# Designing a minibinder against a Bacillota hemerythrin-like protein

The surface covered by the binder was a mostly helical face of a hemerythrin-like domain-containing protein from Bacillota. It combined nonpolar side chains, several acidic residues, a lysine and a short glycine-rich loop.

Target sequence: MGKAIQDLRDEHASIHHVLSLMDRMLMDYTSQPSVKLRYYNELTTFYKVFADACHHGKEERYLFRYLASLKDPKIDVVLDELKDDHMQARRWVARMDDALFVEDLNEFARCAREYRDLLILHIEKEDRFFALIDGMMEDEVQRVIFSEFELHEEDVIGYGVHEELHKMIDQWGEIFNRE

Starting sequence of the 94-residue binder: MSELREMAEVLERILERIDDENVGVRQIISDMLFLLRRMRSGDASLIAFAVFYLDLTMLAQRLGNSELIKYIESFKEYVKDEEARRRRERRERE

Folding the sequences together gives this model.
């Protein structure tokens, strides 16, 4: 598996892990509302920074742009569908933010579950698509795209932000996986 | 640091003039002002800087505000300097 595709699939695993932690956080979503609001804001931040600005940004700016340059209509149809999924996911996160702003935990939980369902199906489609395009791309092309991913991470979200996000995930795991 | 105060003043002026019906924009500005307060008190994480940068970029583009557009690059440089400073401080404690 080439370097760029491996990087994106590793990020899919991280997102999938966070979605499972969110499910556990939502099991008793109305208890201890002041404490839970902190975690819900942290989750929403993770989705905005890691899943959207970083992960979807890397895909759209570099990988999808490269694939679009191949001018294959079959690829272009898939790229359009995947970009539409990104836009819909962004709308759900905005609704989650709106719900948190007015402290409507019922609406937050509803939107969070819709986001989860969308993102699980999206990742499944992307992983199948990535398996196909991985074999179409030379290793050198993927190394170039991967170097662009590293620059994107630095320019868009900043040095050390990935480490801080993983520390957040670890703290959530300590709290919500203790059953 | 004075840039953070100036940005807060600009955002407050925009917030006072934005139509109440523009709930999404008002919410973004309120979140940004909260993040600025944490940055100015030294209480902001690196994640907070990333969130603020994303909100600033989106707000500046959505409003077409020339003051906010100018702050995009200067804030990016502020974040790079702050990241570098925090990395040096961690190494010095080891």

All structures and outcomes here were computed, not measured, with each verdict on binding drawn from a predicted interface.

At the start, the binder's helix 3 lay against target Val49, Ala53 and residues from Ile157 to Met168. Helix 2 reached target Phe101, and helix 4 met the target loop at Tyr159. Each round applied substitutions to the current lead, the best design up to that point, and was compared with it.

## Round 1: Gln27→Arg + Ile47→Val + Glu83→Gln

Binder Gln27 rested on target Phe101, Ile47 on target Glu164, Leu165 and Met168, and Glu83 on target Tyr159, whose backbone it hydrogen-bonded. Predicted affinity increased greatly, and the variant became the current lead.

Arg27 kept the Phe101 contact and formed salt bridges with target Asp97 and Asp98, despite lying near target Lys48. The smaller Val47 lost Met168 but made a backbone hydrogen bond to Glu164, while Gln83 moved to target Gly158. Binder Val23 and Ser30 also gained packing, on target Asp98 and Phe101 respectively. Better charge matching on an acidic surface plausibly helped, though the substitutions were not tested separately.

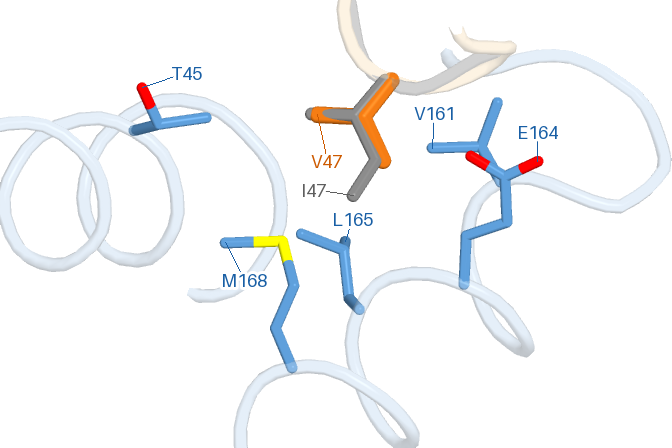
Binder Ile47→Val, with the old side chain in gray, the new one in orange and target residues including Glu164, Leu165 and Met168 in blue. The close-ups each come from a single predicted structure, whose polar contacts are dashed; only those that persist from model to model count as bonds in the text.

## Round 2: Leu46→Thr + Leu54→Met

Both leucines sat in helix 3: Leu46 against target Gly160 and Glu164, and Leu54 against target Val49 and Ala53. The variant underperformed in silico and was dropped.

Thr46 added a hydrogen bond to Glu164 but gave up leucine's packing. Met54 kept Ala53 and traded Val49 for target Lys48. The extra polar bond may not have repaid the lost nonpolar fit.

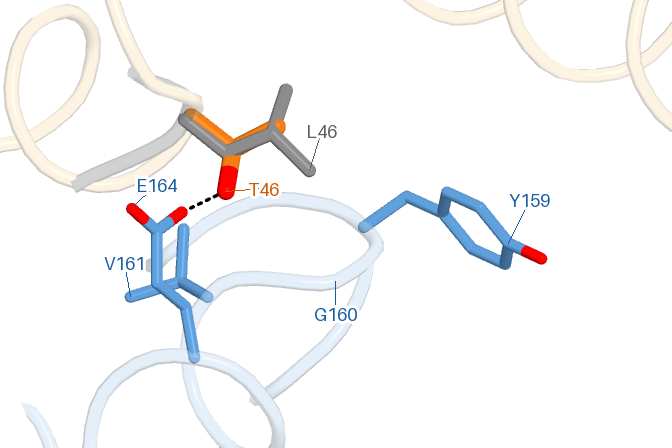
Binder Leu46→Thr beside target Tyr159, Gly160, Val161 and Glu164.

## Round 3: Arg26→Lys + Arg27→Ser + Leu46→Arg

Binder Arg26 grazed target Phe101, Arg27 paired with target Asp97 and Asp98, and Leu46 lay on target Gly160 and Glu164. By the model, this variant was less likely to bind, so the current lead stood.

Lys26 remained marginal, and Ser27 touched only Phe101. Arg46 gained a salt bridge to Glu164 and packing on target Tyr159. Losing the aspartate pairing probably cost more than these contacts returned.

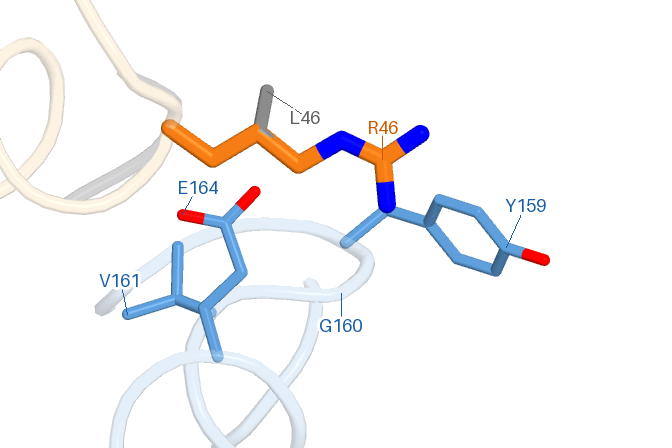
Binder Leu46→Arg near target Tyr159, Gly160 and Glu164.

## Round 4: Val23→Asn + Lys76→Ala

Binder Val23, in helix 2, leaned on target Asp98 and Val102, while Lys76, in helix 4, brushed target Asp155. Predicted binding was far weaker, and neither substitution was kept.

The model could not place the binder reliably. Losing a nonpolar contact or a positive charge near an aspartate might have mattered, but there were no trustworthy contacts to check.

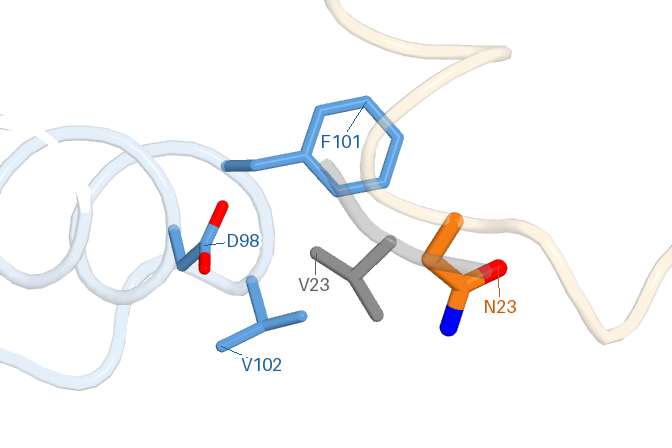
Binder Val23→Asn with target Asp98, Phe101 and Val102.

## Round 5: Leu46→Ile + Leu54→Phe

Binder Leu46 covered target Gly160 and Glu164, and Leu54 covered target Val49 and Ala53. The pair was predicted to diminish binding sharply and was discarded.

The binder shifted. Ile46 now met target Ile157 and Val161, and Phe54 lay among target Lys48, Asp52, Arg90 and Val93. Binder Asp55 gained a salt bridge to Lys48, but Val47 lost its backbone bond to Glu164. Both replacements were hydrophobic, which suggested that shape mattered too: isoleucine branches closer to the backbone, and phenylalanine is bulkier.

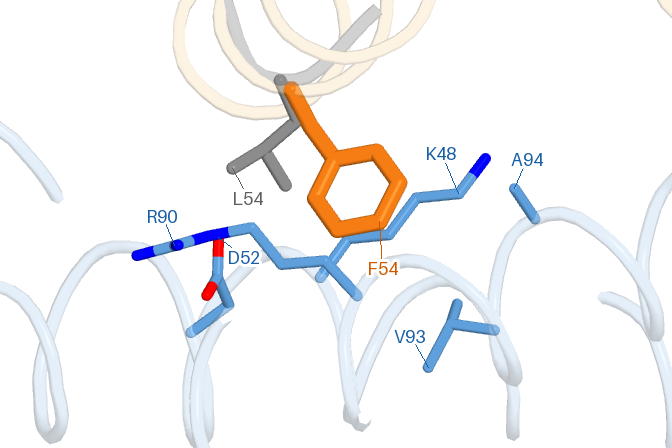
Binder Leu54→Phe with target Lys48, Asp52, Arg90 and Val93.

## Round 6: Val51→Tyr + Leu54→Ile

Binder Val51 made only glancing contact with target Thr45 and Val49, a helical turn from where Leu54 met target Val49 and Ala53. Predicted affinity decreased steeply, leaving the current lead in place.

No dependable pose emerged. A rigid ring at 51 or altered branching at 54 could have spoiled the fit of helix 3.

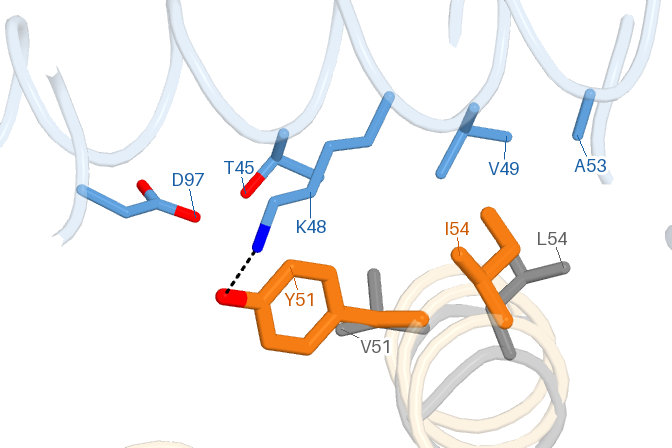
Binder Val51→Tyr + Leu54→Ile facing target Thr45, Lys48, Val49 and Ala53.

## Round 7: Val23→Gly + Val51→Gly + Lys76→Arg

Binder Val23 touched target Asp98 and Val102. Val51 and Lys76 had only light contacts, the former with target Thr45 and Val49 and the latter with target Asp155. The variant underperformed in silico by a wide margin and was set aside.

Its placement was uncertain. Glycine offers no side chain for packing and tends to destabilize helices, so either glycine could have been responsible.

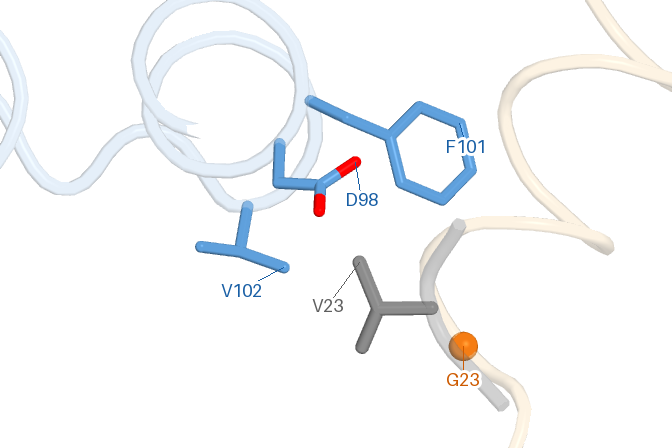
Binder Val23→Gly near target Asp98, Phe101 and Val102.

## Round 8: Arg27→Tyr + Leu46→Ile + Gln83→Asn

Binder Arg27 bridged target Asp97 and Asp98, Leu46 sat on target Gly160 and Glu164, and Gln83 lay against target Gly158. The model rated the variant much less likely to bind, and it went no further.

The complex had no reliable arrangement. Tyrosine cannot form arginine's salt bridges, a plausible cost, although Ile46 or the shorter Asn83 could also have contributed.

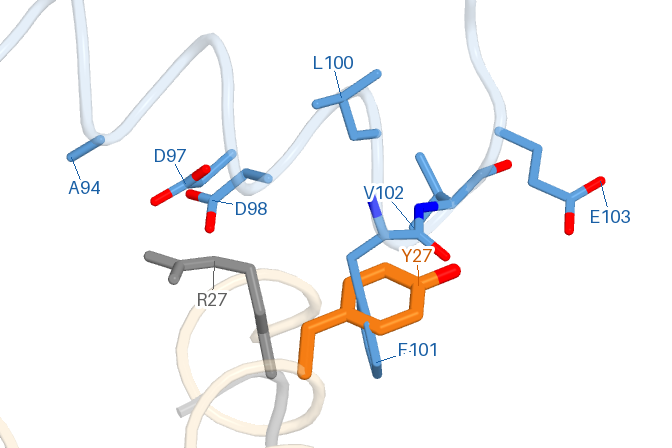
Binder Arg27→Tyr with target Asp97, Asp98 and Phe101.

## Round 9: Val47→Tyr + Gln83→Ile

Binder Val47 nestled against target Glu164 and Leu165, with a backbone hydrogen bond to the former, and Gln83 touched target Gly158. Much weaker predicted binding ruled this pair out.

The model found no convincing pose. Tyrosine may have been too large for the space valine filled, and isoleucine has no polar group to offer the target loop's backbone.

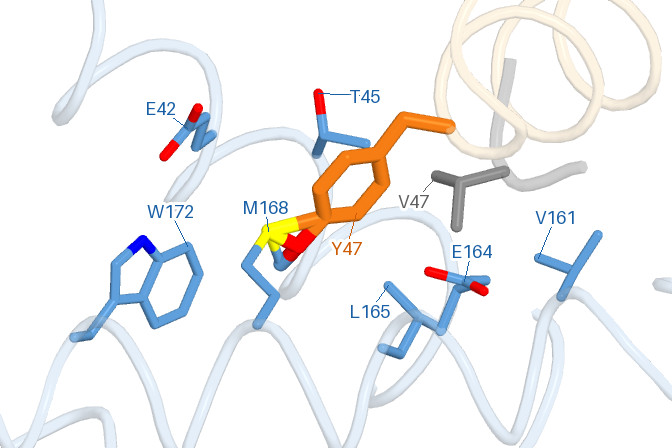
Binder Val47→Tyr among target Thr45, Val161, Glu164, Leu165 and Met168.

## Round 10: Gly24→Lys + Tyr53→Leu + Lys76→Arg

These binder residues were all peripheral, with Gly24 skimming target Asp98, Tyr53 target Val156 and Lys76 target Asp155. Predicted affinity decreased heavily, and the current lead was unchanged.

Lys24 formed a salt bridge with Asp98, Arg76 hydrogen-bonded to the Asp155 backbone, and Leu53 stayed marginal. However, binder Val23 and Ser30 lost their packing on Asp98 and target Phe101, and binder Arg90 approached the like-charged target Lys167. Helix 2 may have been unsettled, but the contacts did not fully explain so large a drop.

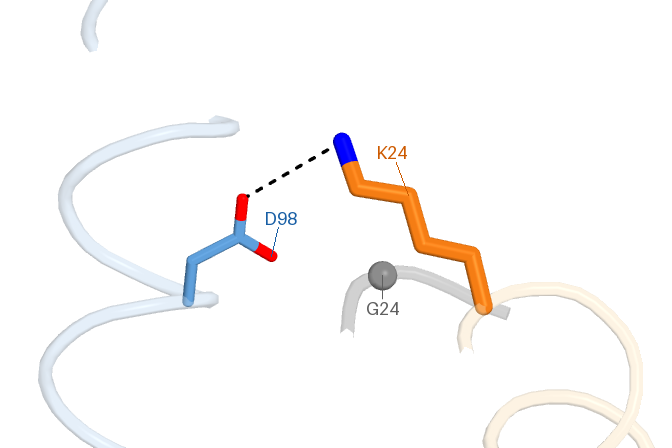
Binder Gly24→Lys beside target Asp98.

## Round 11: Val51→Arg + Lys76→Tyr

Binder Val51 scarcely reached target Thr45 and Val49, and Lys76 was similarly loose against target Asp155. This variant outperformed the current lead in silico and replaced it.

Arg51 hydrogen-bonded to target Thr44, Thr45 and the Asn41 backbone, and formed a salt bridge with target Asp97. It also lay near target Lys48, a possible source of repulsion. Tyr76 packed against Asp155 and hydrogen-bonded to it. The gain probably came from turning loose positions into well-matched polar contacts, though each one's share was unknown.

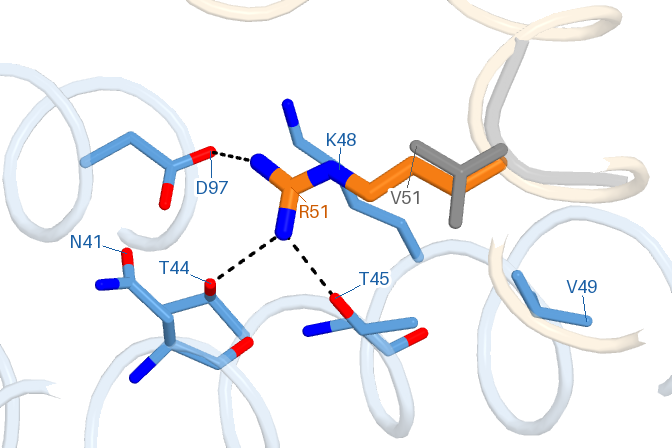
Binder Val51→Arg with target Asn41, Thr44, Thr45, Lys48 and Asp97.

## Round 12: Val23→Leu + Arg51→Glu + Gln83→Tyr

Binder Val23 now only grazed target Phe101 and Val102. Arg51 linked target Asn41, Thr44, Thr45 and Asp97, and Gln83 touched target Gly158 and bonded to the target Ile157 backbone. The combination was predicted to diminish binding greatly and was rejected.

Glu51 kept Thr45 and paired with target Lys48, but lost Asn41, Thr44 and Asp97. Tyr83 lay on target Tyr159 without the backbone bond, and Leu23 packed on Phe101. Pairing with the lysine and adding packing apparently did not make up for the lost polar network.

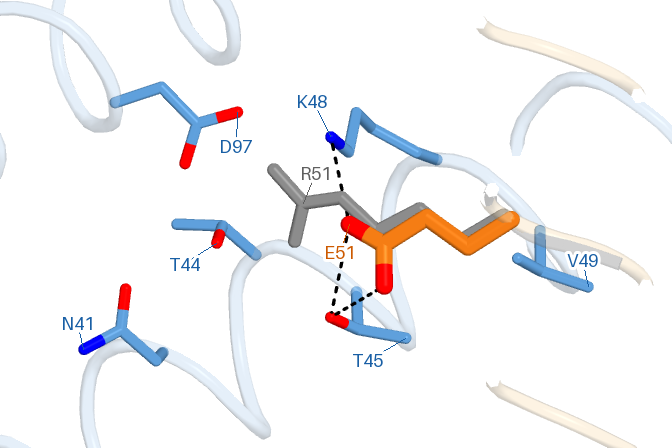
Binder Arg51→Glu with target Thr44, Thr45, Lys48 and Asp97.

## Round 13: Leu46→Gln + Asp55→Asn

In the current lead, binder Leu46 spanned target Tyr159, Gly160 and Glu164, and Asp55 formed a salt bridge with target Lys48. Predicted binding became far weaker, so both original residues stayed.

The binder could not be positioned with confidence. Making a packing residue polar and neutralizing a charge partner were both plausible causes.

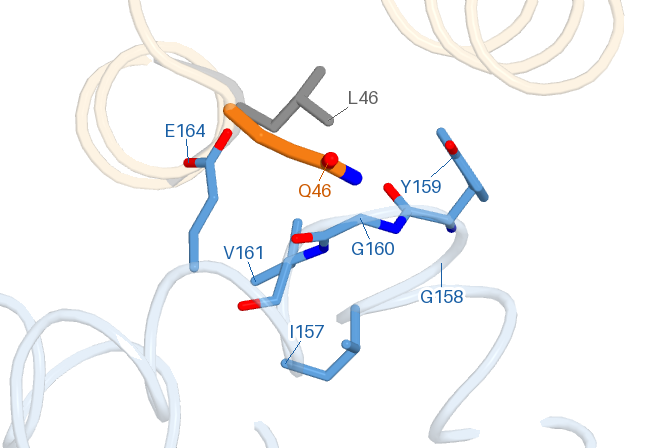
Binder Leu46→Gln near target Tyr159, Gly160 and Glu164.

## Round 14: Asp55→Asn + Arg86→Ile

Binder Asp55 paired with target Lys48, whereas Arg86, in helix 4, just brushed target Tyr159. The variant was far less likely to bind, by the model, and was not carried forward.

Again there was no reliable pose. Asn55 was shared with the previous round, hinting that the negative charge mattered. It may have offset repulsion between Lys48 and binder Arg27 and Arg51.

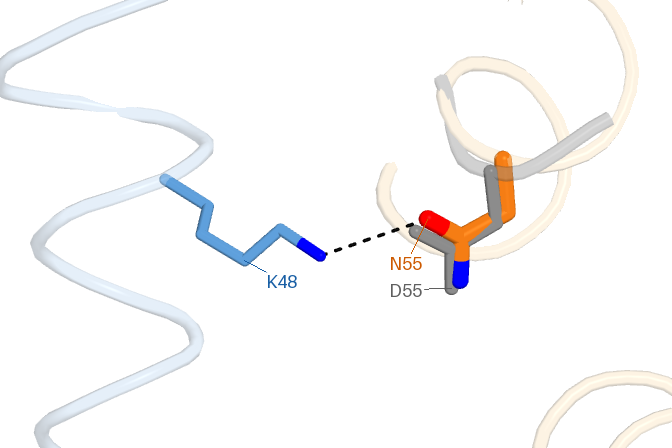
Binder Asp55→Asn beside target Lys48.

## Round 15: Ser45→Glu + Leu46→Gln

Binder Ser45, in the loop before helix 3, lightly touched target Glu164, and Leu46 lay across target Tyr159, Gly160 and Glu164. In silico, the variant underperformed severely and was dropped.

The binder moved, and neither new residue held a lasting contact. Binder Val47 lost its packing on Glu164, and Tyr76 came away from target Asp155. Repulsion between Glu45 and Glu164 may have compounded the loss of leucine's packing.

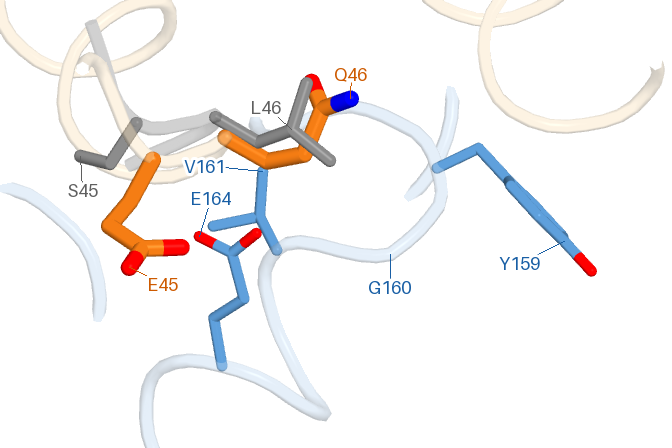
Binder Ser45→Glu + Leu46→Gln with target Tyr159, Gly160, Val161 and Glu164.

## Round 16: Ser45→Pro + Ala50→Val

Binder Ser45 sat at the fringe of target Glu164, and Ala50, in helix 3, rested on target Val49. The pair was predicted to boost binding, and the variant became the current lead.

Pro45 and Val50 kept the same partners, so direct contacts explained little. Binder Val47 gained packing on target Thr45 and Val49 while losing it on Glu164, and Gln83 gained a bond to the target Tyr159 backbone. Proline may have stiffened the entry to helix 3, and valine may have filled the nonpolar space more snugly.

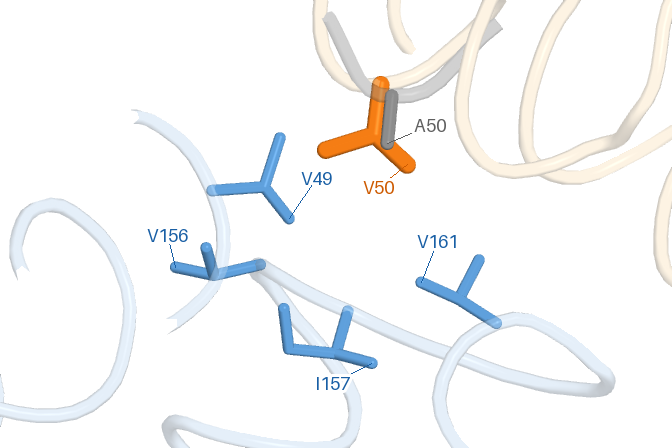
Binder Ala50→Val near target Val49, Val156, Ile157 and Val161.

## Round 17: Arg87→Lys + Glu89→Ala

In helix 4, binder Arg87 lay against target Tyr159, while Glu89 had no persistent target contact. Predicted affinity was essentially unchanged, and the current lead was retained.

Lys87 still packed on Tyr159, and Ala89 remained clear of the target. Binder Asp31 came near the like-charged target Asp97. Either long basic side chain seemed able to supply the packing at 87.

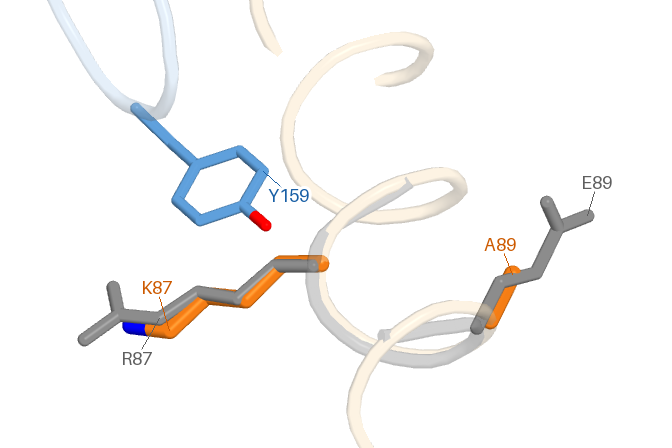
Binder Arg87→Lys + Glu89→Ala with target Tyr159.

## The final design

The best design came from round 16 and carried Gln27→Arg + Ser45→Pro + Ile47→Val + Ala50→Val + Val51→Arg + Lys76→Tyr + Glu83→Gln. Its predicted binding was far stronger than that of the starting design, and its interface was modelled with confidence.

Final sequence: MSELREMAEVLERILERIDDENVGVRRIISDMLFLLRRMRSGDAPLVAFVRFYLDLTMLAQRLGNSELIKYIESFYEYVKDEQARRRRERRERE

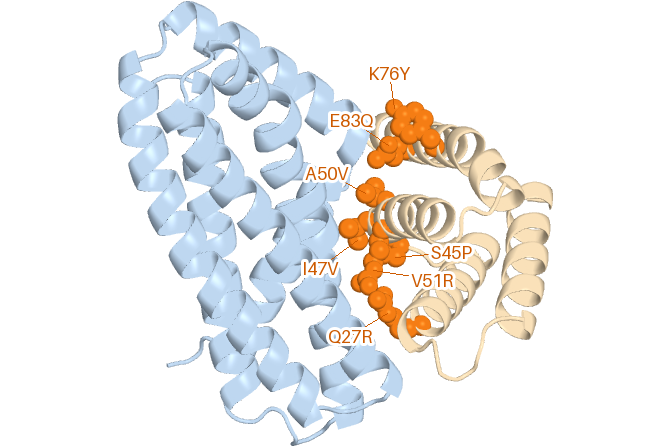
The final complex, with the target in pale blue, the binder in pale orange and side chains that differ from the start as orange spheres.

## What the target wants from a binder

Because substitutions always came in groups, preferences at single positions remained inferences.

The predictions favored a compact nonpolar core on helix 3. Binder Leu46 covered target Tyr159 and Gly160, Val47 fitted among target Thr45, Val49, Val161 and Leu165, Val50 met Val49, and Leu54 met Val49 and Ala53. Backbone hydrogen bonds from binder positions 46 and 47 held target Glu164, with Pro45 just ahead of the helix.

Around this core, they favored matched charges: binder Arg27 for target Asp97 and Asp98, Arg51 for Asp97 and the target threonines at 44 and 45, and Asp55 for target Lys48. On helix 4, binder Tyr76 and Lys80 hydrogen-bonded to target Asp155, Gln83 bonded to the target Ile157 and Tyr159 backbone, and Arg90 paired with target Glu163. Arginine or lysine at binder position 87 packed on Tyr159.

The predictions disfavored variants that replaced binder Leu46 or Leu54, even with other hydrophobic residues, or that removed the charge at 27 or 55. Variants with tyrosine at 47 or 51, glutamate at 45 or 51, or glycines at 23 and 51 also fared poorly. A new salt bridge was repeatedly not enough when established packing or hydrogen bonds were lost alongside it.